# Nanobody designs against Paenibacillus thymidylate synthase

Target, thymidylate synthase from Paenibacillus (possibly a single domain): MSVTYKLLVTDSEFLTAALAQSKVSVWYREDPDPIGHLMDYGGIVEGYTSEFIKISDDQFVRERFEFRVYIK

Starting nanobody, numbered sequentially along the chain: EVQLVESGGGLVQPGGSLRLSCTTSTSILSLLVVGWYRQAPGKQRELVASINDRGFTFYADSMKGRFTISRDNARNTVFLEMNNLTTEDTAVYYCNAVLADPGDDLLRYWGQGTQVTVSS

In silico complex, binder last:
């Protein structure tokens, strides 16, 4: 069984994660690195705009980061 | 269940160098990311550098090419080489490991920290 995660990209996905109160971690990844680096251990999505995702008390540039929900 | 032990901190003059070590209780190949964080008095803990299980590295912009993260898989040790240190680098430096087990969320482990003091 491999460890998997859902990558959140669209407004609908961020809304769904917020309603589900999923823990969303924030990662920086550039090709060819398939793993990336943890930027924020994460929390619940509290808001989103076209430019930013608000997780807990912090805002993250939407186009610069990956937003992951680790699940089975 | 993952234990991290930092070493190599100390007092150094501005312009000096230090090498920090983080030894893990498990294989570092089983850890998704190992990172160095630091916390100066009155400030929030901030990421300095990290290395993932594929060997890719990341550095915070404020390190400006002065720091190098590396690993020795045989010794389960991650290193932070710090050069051209300034008083603004004075902080407690913490090792952090992150892994994802099947059936669990991300798990995060911290070391106890090692003090780095840059002073003339």
């Amino acid at each position: 069984m491999s460890v998997t995660y859902k990558l959140l990209v669209t407004d609908s996905e961020f809304l769904t994660a917020a309603l589900a109160q999923s823990k969303v971690s924030v990662w920086y990844r550039e090709d060819p690195d398939p793993i990336g680096h943890l930027m924020d251990y994460g929390g619940i999505v509290e808001g989103y705009t076209s430019e930013f995702i608000k997780i807990s008390d912090d805002q993250f540039v939407r186009e610069r980061f990956e937003f992951r929900v680790y699940i089975k | 269940e993952v234990q991290l032990v930092e070493s190599g901190g100390g007092l150094v003059q501005p312009g000096g160098s230090l090498r920090l070590s983080c030894t893990t209780s498990t294989s570092i190949l089983s850890l998704l990311v190992v990172g160095w964080y630091r916390q100066a008095p009155g400030k929030q803990r901030e990421l300095v550098a990290s290395i993932n299980d594929r060997g890719f590295t990341f550095y915070a912009d404020s390190m400006k090419g002065r720091f190098t993260i590396s690993r020795d898989n045989a010794r389960n040790t991650v290193f932070l080489e710090m050069n051209n240190l300034t008083t603004e680098d004075t902080a407690v430096y913490y090792c952090n490991a992150v892994l994802a087990d099947p059936g669990d969320d991300l798990l995060r482990y911290w070391g106890q920290g090692t003090q780095v003091t840059v002073s003339s």

All structures and binding outcomes here are computational predictions, and none has been measured.

## 1. D53→F and F56→K

In the binder's CDR2, D53 grazes target I35, while F56 rests against the target's P32–D33–P34 loop. With both swapped, computed binding goes down sharply and no reliable complex is predicted. Lysine could in principle pair with target D33, but it probably replaces a flat ring against prolines poorly. D53→F may also contribute.

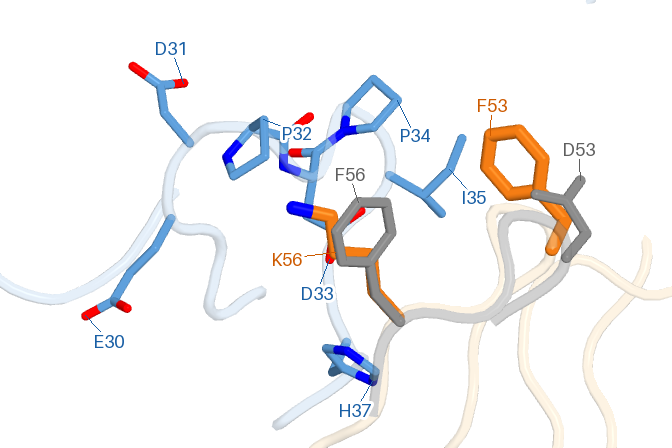
F56→K and D53→F are overlaid on the parent's pose near target P32–I35, with old side chains gray, new ones orange and target residues blue. These views use one predicted model apiece and draw its polar contacts as dashes; some don't hold up in repeat predictions, and the text doesn't count them.

## 2. D53→S, R54→S and A100→Y

In CDR2, D53 lies at the edge of target I35, and R54 contacts target P34 and I35. A100, in CDR3, touches target V3 and Y70.

Predicted affinity is higher, and this design becomes the parent. Y100 packs against target T4 and Y70 and hydrogen-bonds to the I71 backbone. S53 stays peripheral and S54 keeps only P34. Binder F56 gains a backbone hydrogen bond to target H37, and binder D105 reaches target K72, while binder P102 loses target V3. The tyrosine's reach is a plausible source of the gain, though the serines may share the credit.

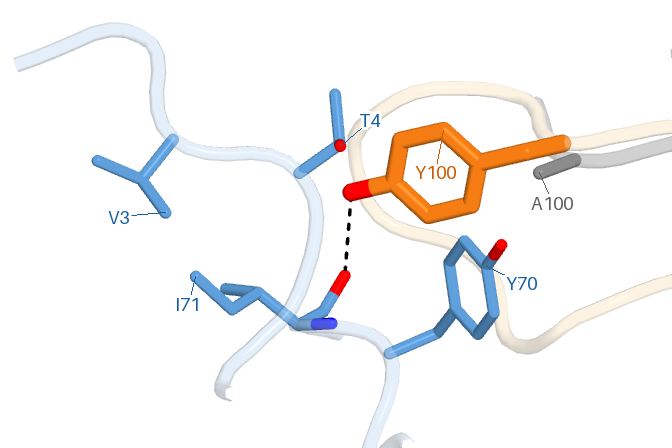
A100→Y is shown with target V3, T4, Y70 and I71.

## 3. I51→H, N52→K and D104→E

Binder N52 hydrogen-bonds to target D33, H37 and the G36 backbone, and packs against I35 and H37. Binder I51 only brushes target H37, as D104 does target I71 and K72.

The design scores far below the parent, with no dependable pose. N52→K is the leading suspect, since a long lysine is unlikely to reproduce the compact amide's hydrogen bonds.

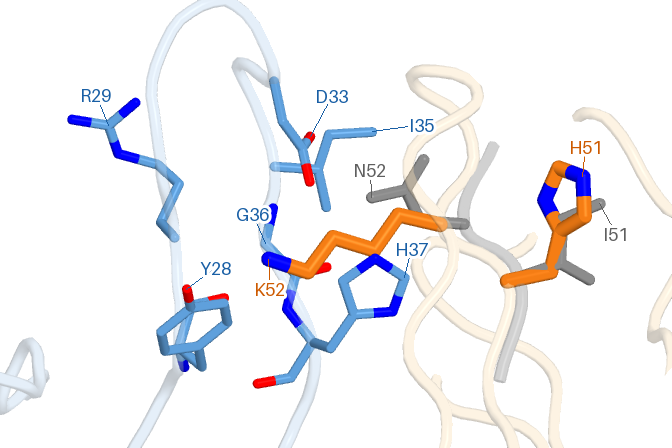
N52→K and I51→H are placed on the parent's pose beside target D33 and I35–H37.

## 4. N52→W and Y100→L

These swaps replace N52, the binder's polar link to target D33, G36 and H37, and Y100, which meets target T4, Y70 and I71.

The predicted effect is strongly negative, and the binding mode becomes uncertain. Tryptophan may be too bulky for the asparagine's site, and leucine has no side-chain donor for the I71 backbone. Either could account for the loss.

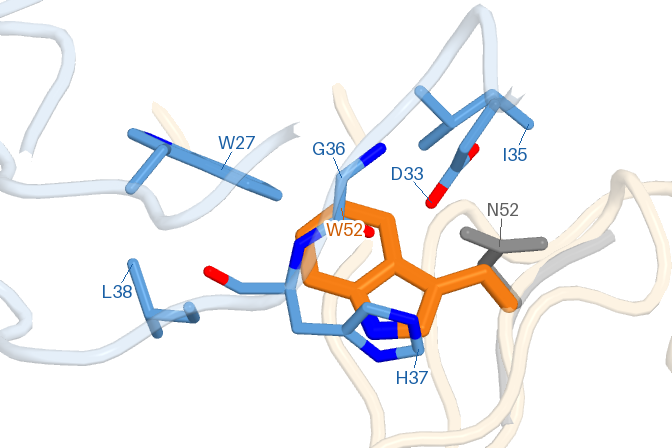
N52→W is superimposed on the parent's pose near target D33, I35, G36 and H37.

## 5. T57→D, G103→I and L106→P

Binder L106 sits against target W27 and Y70, and its backbone hydrogen-bonds to target Y41. Binder T57 is marginal to target H37, and G103 to target I71 and K72.

Predicted affinity is much lower, and the model finds no convincing complex. Proline lacks a backbone NH and restricts loop shape, so it may disrupt both roles of L106. The other swaps cannot be excluded.

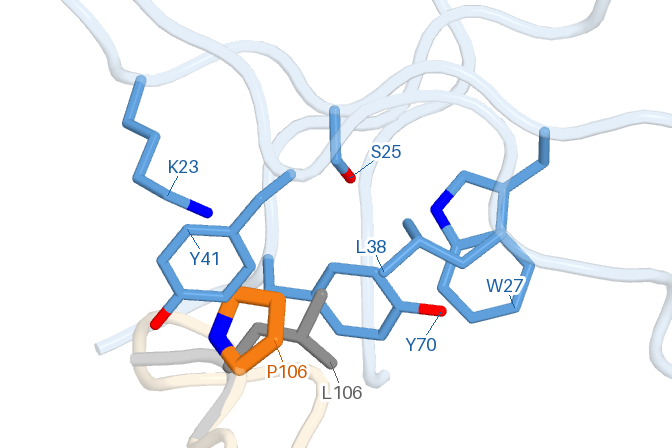
L106→P is modelled on the parent's pose among target W27, Y41 and Y70.

## 6. F58→N, Y100→F and D104→M

Binder F58 covers target Y28, H37 and M39, and Y100 bonds to the target's I71 backbone. D104 hardly meets target I71 and K72.

Computed binding drops steeply, leaving no trustworthy pose. Asparagine gives up a broad aromatic surface and phenylalanine lacks the tyrosine hydroxyl, so the design probably weakens both the CDR2 and CDR3 contacts.

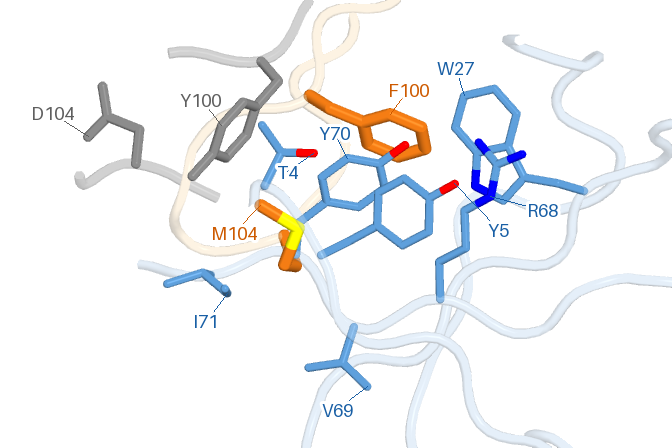
Y100→F and D104→M are laid over the parent's pose near target T4, Y70 and I71.

## 7. N52→H and F58→W

Both binder residues contact target H37. N52 also bonds to target D33 and G36, while F58 also touches Y28 and M39.

This pair scores well below the parent and cannot be placed with confidence. Histidine remains polar and tryptophan aromatic, but both are larger and may crowd the space around H37.

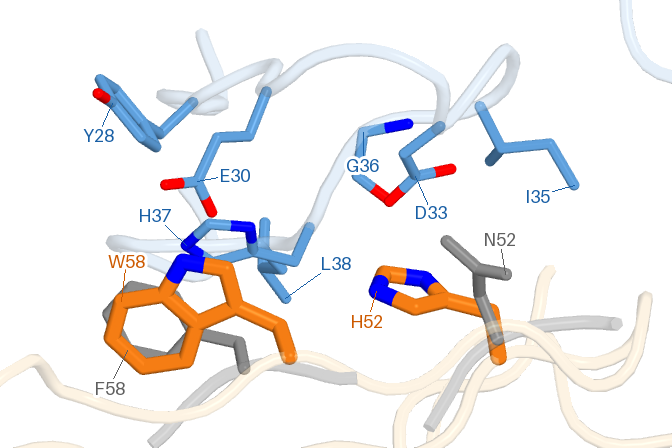
N52→H and F58→W appear with target Y28, D33, G36 and H37.

## 8. N52→T, F56→R and T57→L

Within CDR2, N52 bonds to target D33, G36 and H37, F56 lies along target P32–P34, and T57 skims target H37.

The predicted effect is large and negative, with no reliable pose. Threonine probably cannot span the asparagine's partners, and arginine removes the ring from the target's prolines.

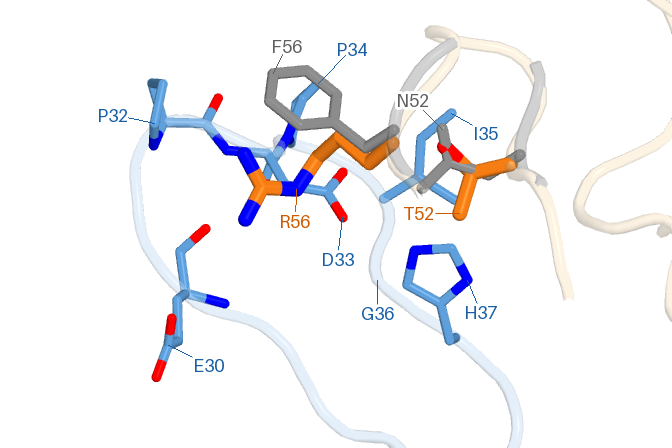
F56→R and N52→T are overlaid on the parent's pose along target P32–H37.

## 9. Y100→F and D105→E

In CDR3, Y100 packs against target T4 and Y70 and bonds to the I71 backbone. D105 leans on target K72.

Although both swaps are conservative, predicted affinity is far lower. F100 touches target V3 and Y70 but loses T4 and the hydrogen bond, and E105 makes no lasting contact. This suggests that the tyrosine hydroxyl helps position CDR3, although its effect is not separated from that of D105→E.

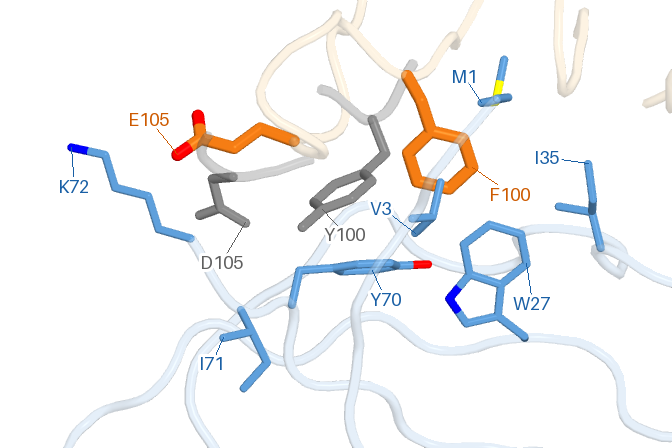
Y100→F and D105→E are shown near target V3, Y70, I71 and K72.

## 10. F56→V and G103→E

Binder F56 spans target P32, D33 and P34, while G103 sits at the fringe of target I71 and K72.

Computed binding goes down. V56 keeps D33 and the backbone bond to target H37 but loses both prolines, suggesting that hydrophobicity without the ring's breadth is insufficient. E103 forms no stable contact with the target, including K72.

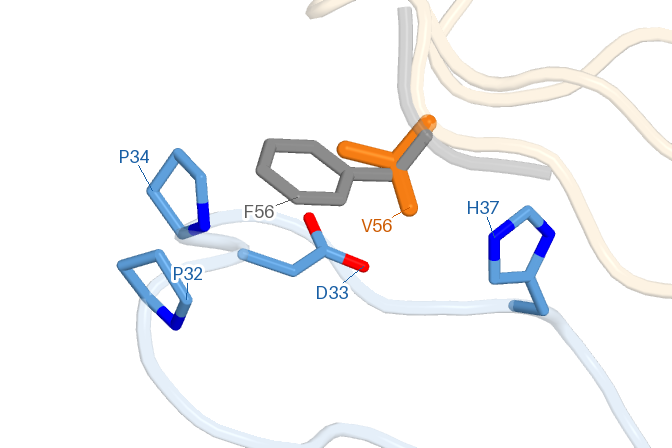
F56→V is shown beside target P32, D33, P34 and H37.

## 11. S50→G, F56→M and L106→I

Binder S50 hydrogen-bonds to target H37, F56 contacts target P32–P34, and L106 meets target W27, Y41 and Y70.

The design scores far below the parent, and its placement is unresolved. Glycine removes a hydroxyl, methionine trades a rigid ring for a flexible chain, and isoleucine branches closer to the backbone. Each might loosen an established contact.

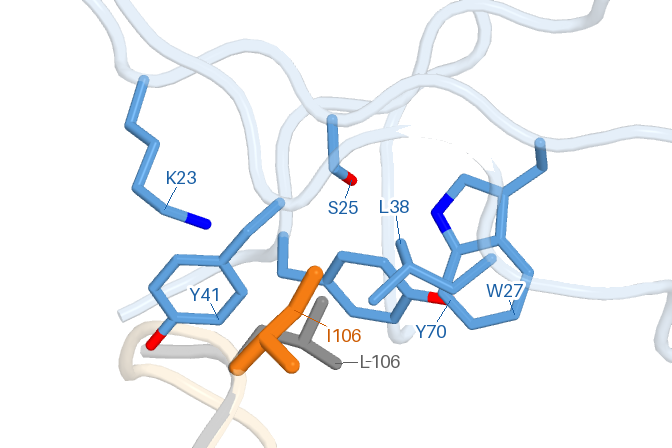
L106→I is set on the parent's pose near target W27, Y41 and Y70.

## 12. V33→L, S54→Y and G103→Q

V33, in the binder's CDR1, touches target W27. Binder S54 touches target P34, and G103 is only just within reach of target I71 and K72.

The predicted effect is negative. L33 adds target H37 and L38, Y54 adds target I35, and Q103 makes no steady contact. These added contacts do not explain the decline. One possibility is that CDR3 prefers a flexible glycine at 103.

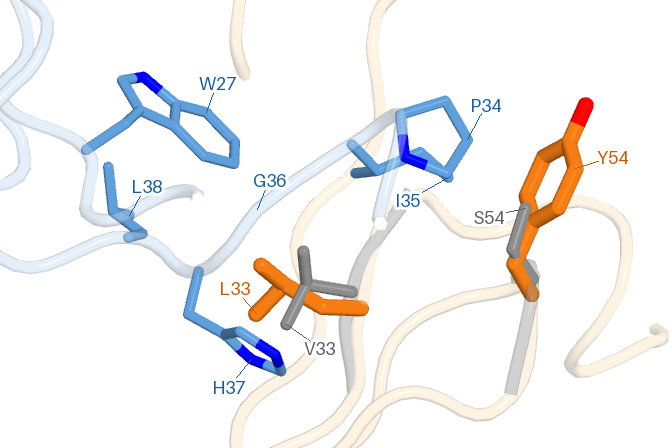
V33→L and S54→Y appear with target W27, P34, I35, H37 and L38.

## 13. T57→P and D105→G

Binder T57 makes only glancing contact with target H37, and D105 packs against target K72.

Computed binding goes up, and the new parent carries both swaps along with S53, S54 and Y100. P57 remains marginal, G105 merely grazes target I71 and K72, and binder V98 now packs against target L38. Direct contacts at the swapped positions offer little explanation. Proline may stiffen CDR2, or glycine may let CDR3 settle more closely.

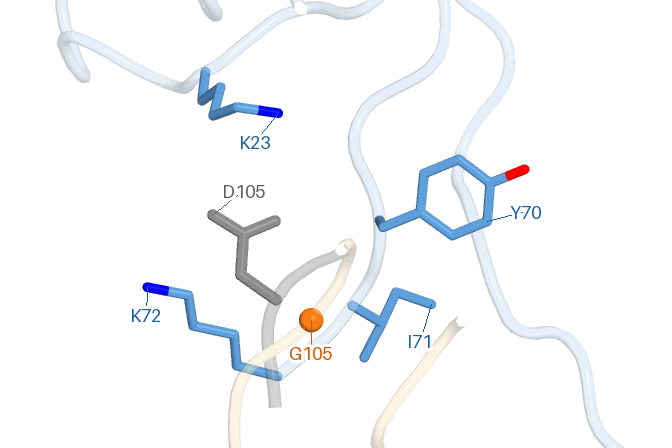
D105→G is shown near target K23, Y70, I71 and K72.

## 14. N52→G and D104→S

Binder N52 holds target D33, G36 and H37 through hydrogen bonds, whereas D104 scarcely reaches target K72.

Predicted affinity falls substantially, and no credible pose emerges. Glycine removes the bonding side chain altogether, making N52→G the likelier cause. Shrinking this residue appears no more useful than enlarging it.

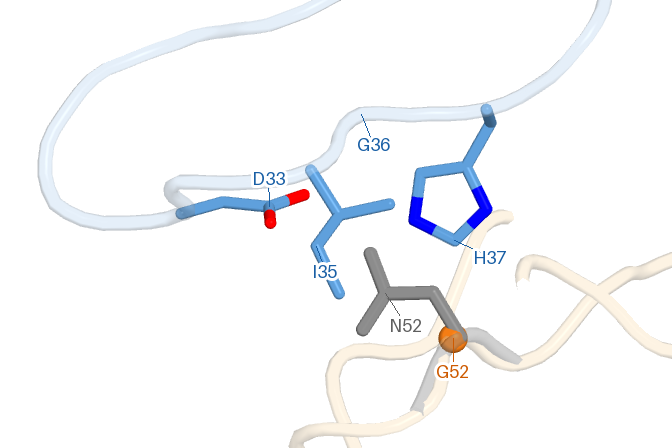
N52→G is mapped onto the parent's pose beside target D33, I35, G36 and H37.

## 15. F56→R, P57→T and R108→D

Binder F56 lines target P32–P34 and bonds through its backbone to H37. P57, which here reverts to threonine, brushes target H37, and R108 in CDR3 packs against target Y41.

Computed binding goes down by a wide margin. R56 keeps P32 and D33 but loses P34 and the backbone bond, and binder S54 also loses P34. T57 stays peripheral and D108 still touches Y41. CDR2 seems to loosen from the target loop, though the charge reversal at 108 may also matter.

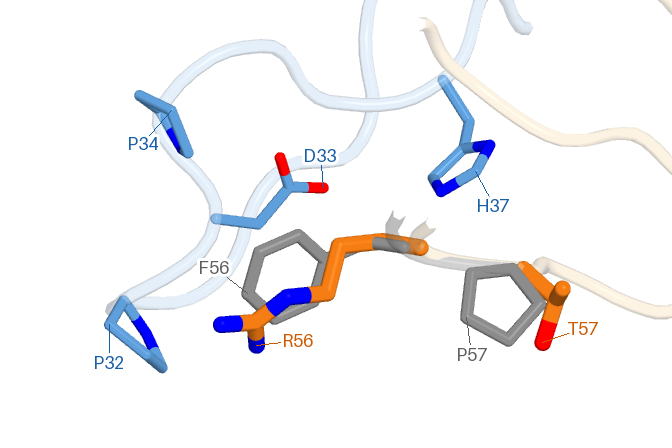
F56→R and P57→T are shown with target P32–P34 and H37.

## 16. S50→D, N52→D and L107→R

Binder S50 and N52 both hydrogen-bond to target H37, and N52 also bonds to D33 and G36. L107, in CDR3, lies at the margin of target Y41.

The design scores below the parent. D50 bonds to and packs against H37, R107 stays marginal, and binder L32 gains target W27. D52 keeps its packing and the G36 bond but loses the bonds to D33 and H37. Its negative charge now sits close to target D33, so repulsion probably contributes.

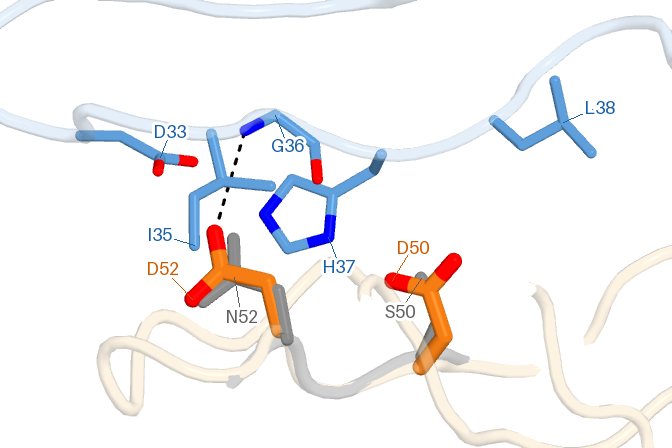
N52→D and S50→D appear near target D33, G36 and H37.

## 17. F56→R and F58→W

Binder F56 packs along target P32–P34, and F58 against target Y28, H37 and M39.

Predicted affinity is much lower. W58 keeps the same partners, but R56 retains only the backbone bond to H37. Binder S54 loses target P34, and binder Y100 loses target T4. The lost packing points to F56→R, consistent with the other arginine designs, without clearing tryptophan.

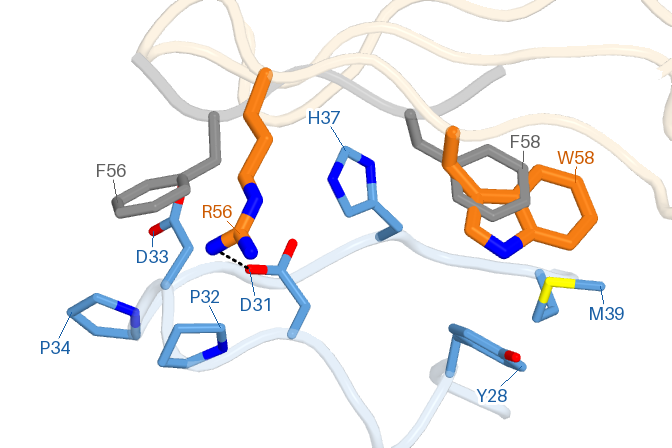
F56→R and F58→W are shown with target Y28, P32–P34, H37 and M39.

## 18. F58→Y, G105→I and L107→I

Binder F58 rests on target Y28, H37 and M39. G105 barely reaches target I71 and K72, and L107 is similarly remote from target Y41.

The predicted effect is negative. Y58 preserves its partners, I107 stays peripheral, and I105 packs against target Y70, I71 and K72. The contacts leave the loss unexplained, though a branched residue at 105 might strain CDR3.

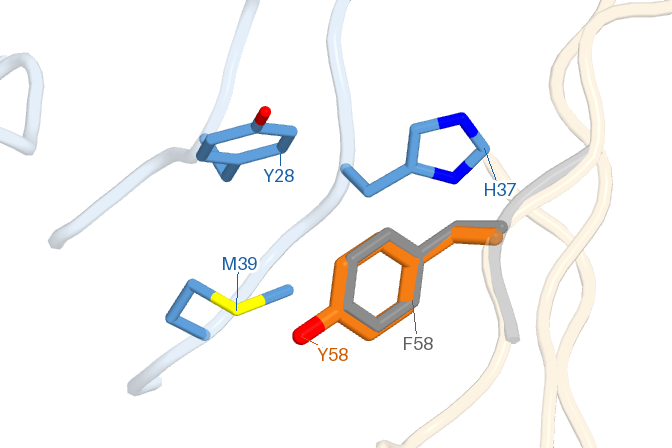
F58→Y is shown against target Y28, H37 and M39.

## 19. S50→F, F56→Y and P57→I

Binder S50 hydrogen-bonds to target H37, F56 faces target P32–P34, and P57 lightly touches H37.

Computed binding goes down sharply, with no well-defined complex. Phenylalanine at 50 removes a hydrogen bond and may collide with H37. Tyrosine's suitability at 56 cannot be judged from this combination.

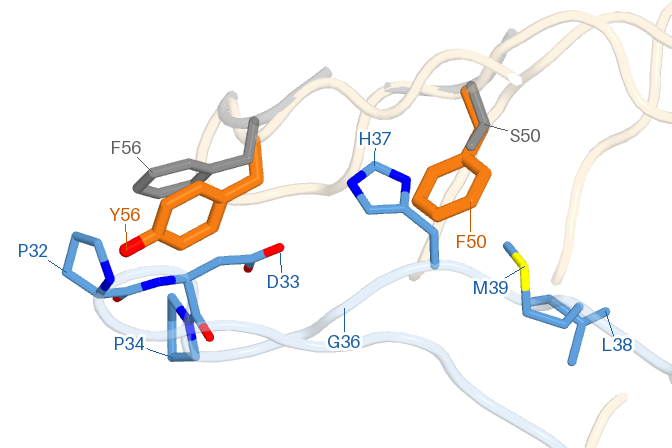
F56→Y and S50→F are superimposed on the parent's pose near target P32–P34 and H37.

## What the predictions favor

Design 13 is the best overall, carrying D53→S, R54→S, T57→P, A100→Y and D105→G. Its predicted affinity is far higher than that of the starting nanobody, and its interface is modelled with confidence.

Final sequence: EVQLVESGGGLVQPGGSLRLSCTTSTSILSLLVVGWYRQAPGKQRELVASINSSGFPFYADSMKGRFTISRDNARNTVFLEMNNLTTEDTAVYYCNAVLYDPGDGLLRYWGQGTQVTVSS

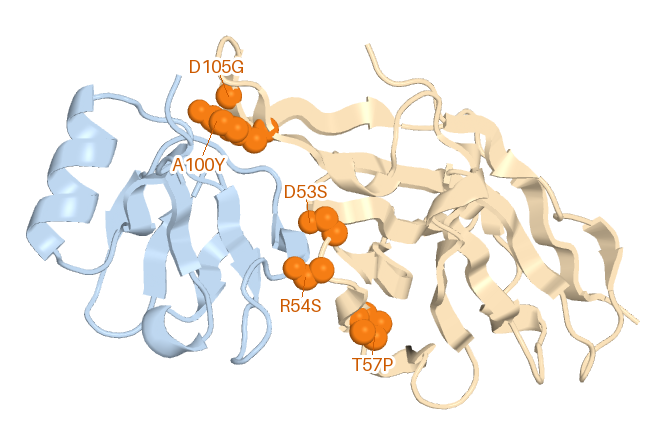
The final complex shows the target in pale blue, the binder in pale orange and the side chains that differ from the start as orange spheres.

Every design combines swaps, so preferences at single positions are inferences. In CDR2, the predictions favor compact polar residues: N52 bonding to target D33, G36 and H37, and S50 bonding to H37. Beside them, they favor phenylalanine at 56 against target P32–P34 and at 58 against target Y28, H37 and M39.

In CDR3, they favor tyrosine at 100, which packs against target T4, Y70 and I71 and bonds to the I71 backbone, and leucine at 106 among target W27, Y41 and Y70. Binder L32, V33, V98 and R108 add packing against target Y70, W27, L38 and Y41, respectively. Serines at 53 and 54, proline at 57 and glycines at 103 and 105 accompany the best predicted binding despite little direct contact.

The predictions argue against replacing N52, including with an acid next to target D33, against trading F56 for a basic or aliphatic residue, and against removing the Y100 hydroxyl. They also give no support to adding bulk around target H37 or at the CDR3 glycines, even where it creates new contacts.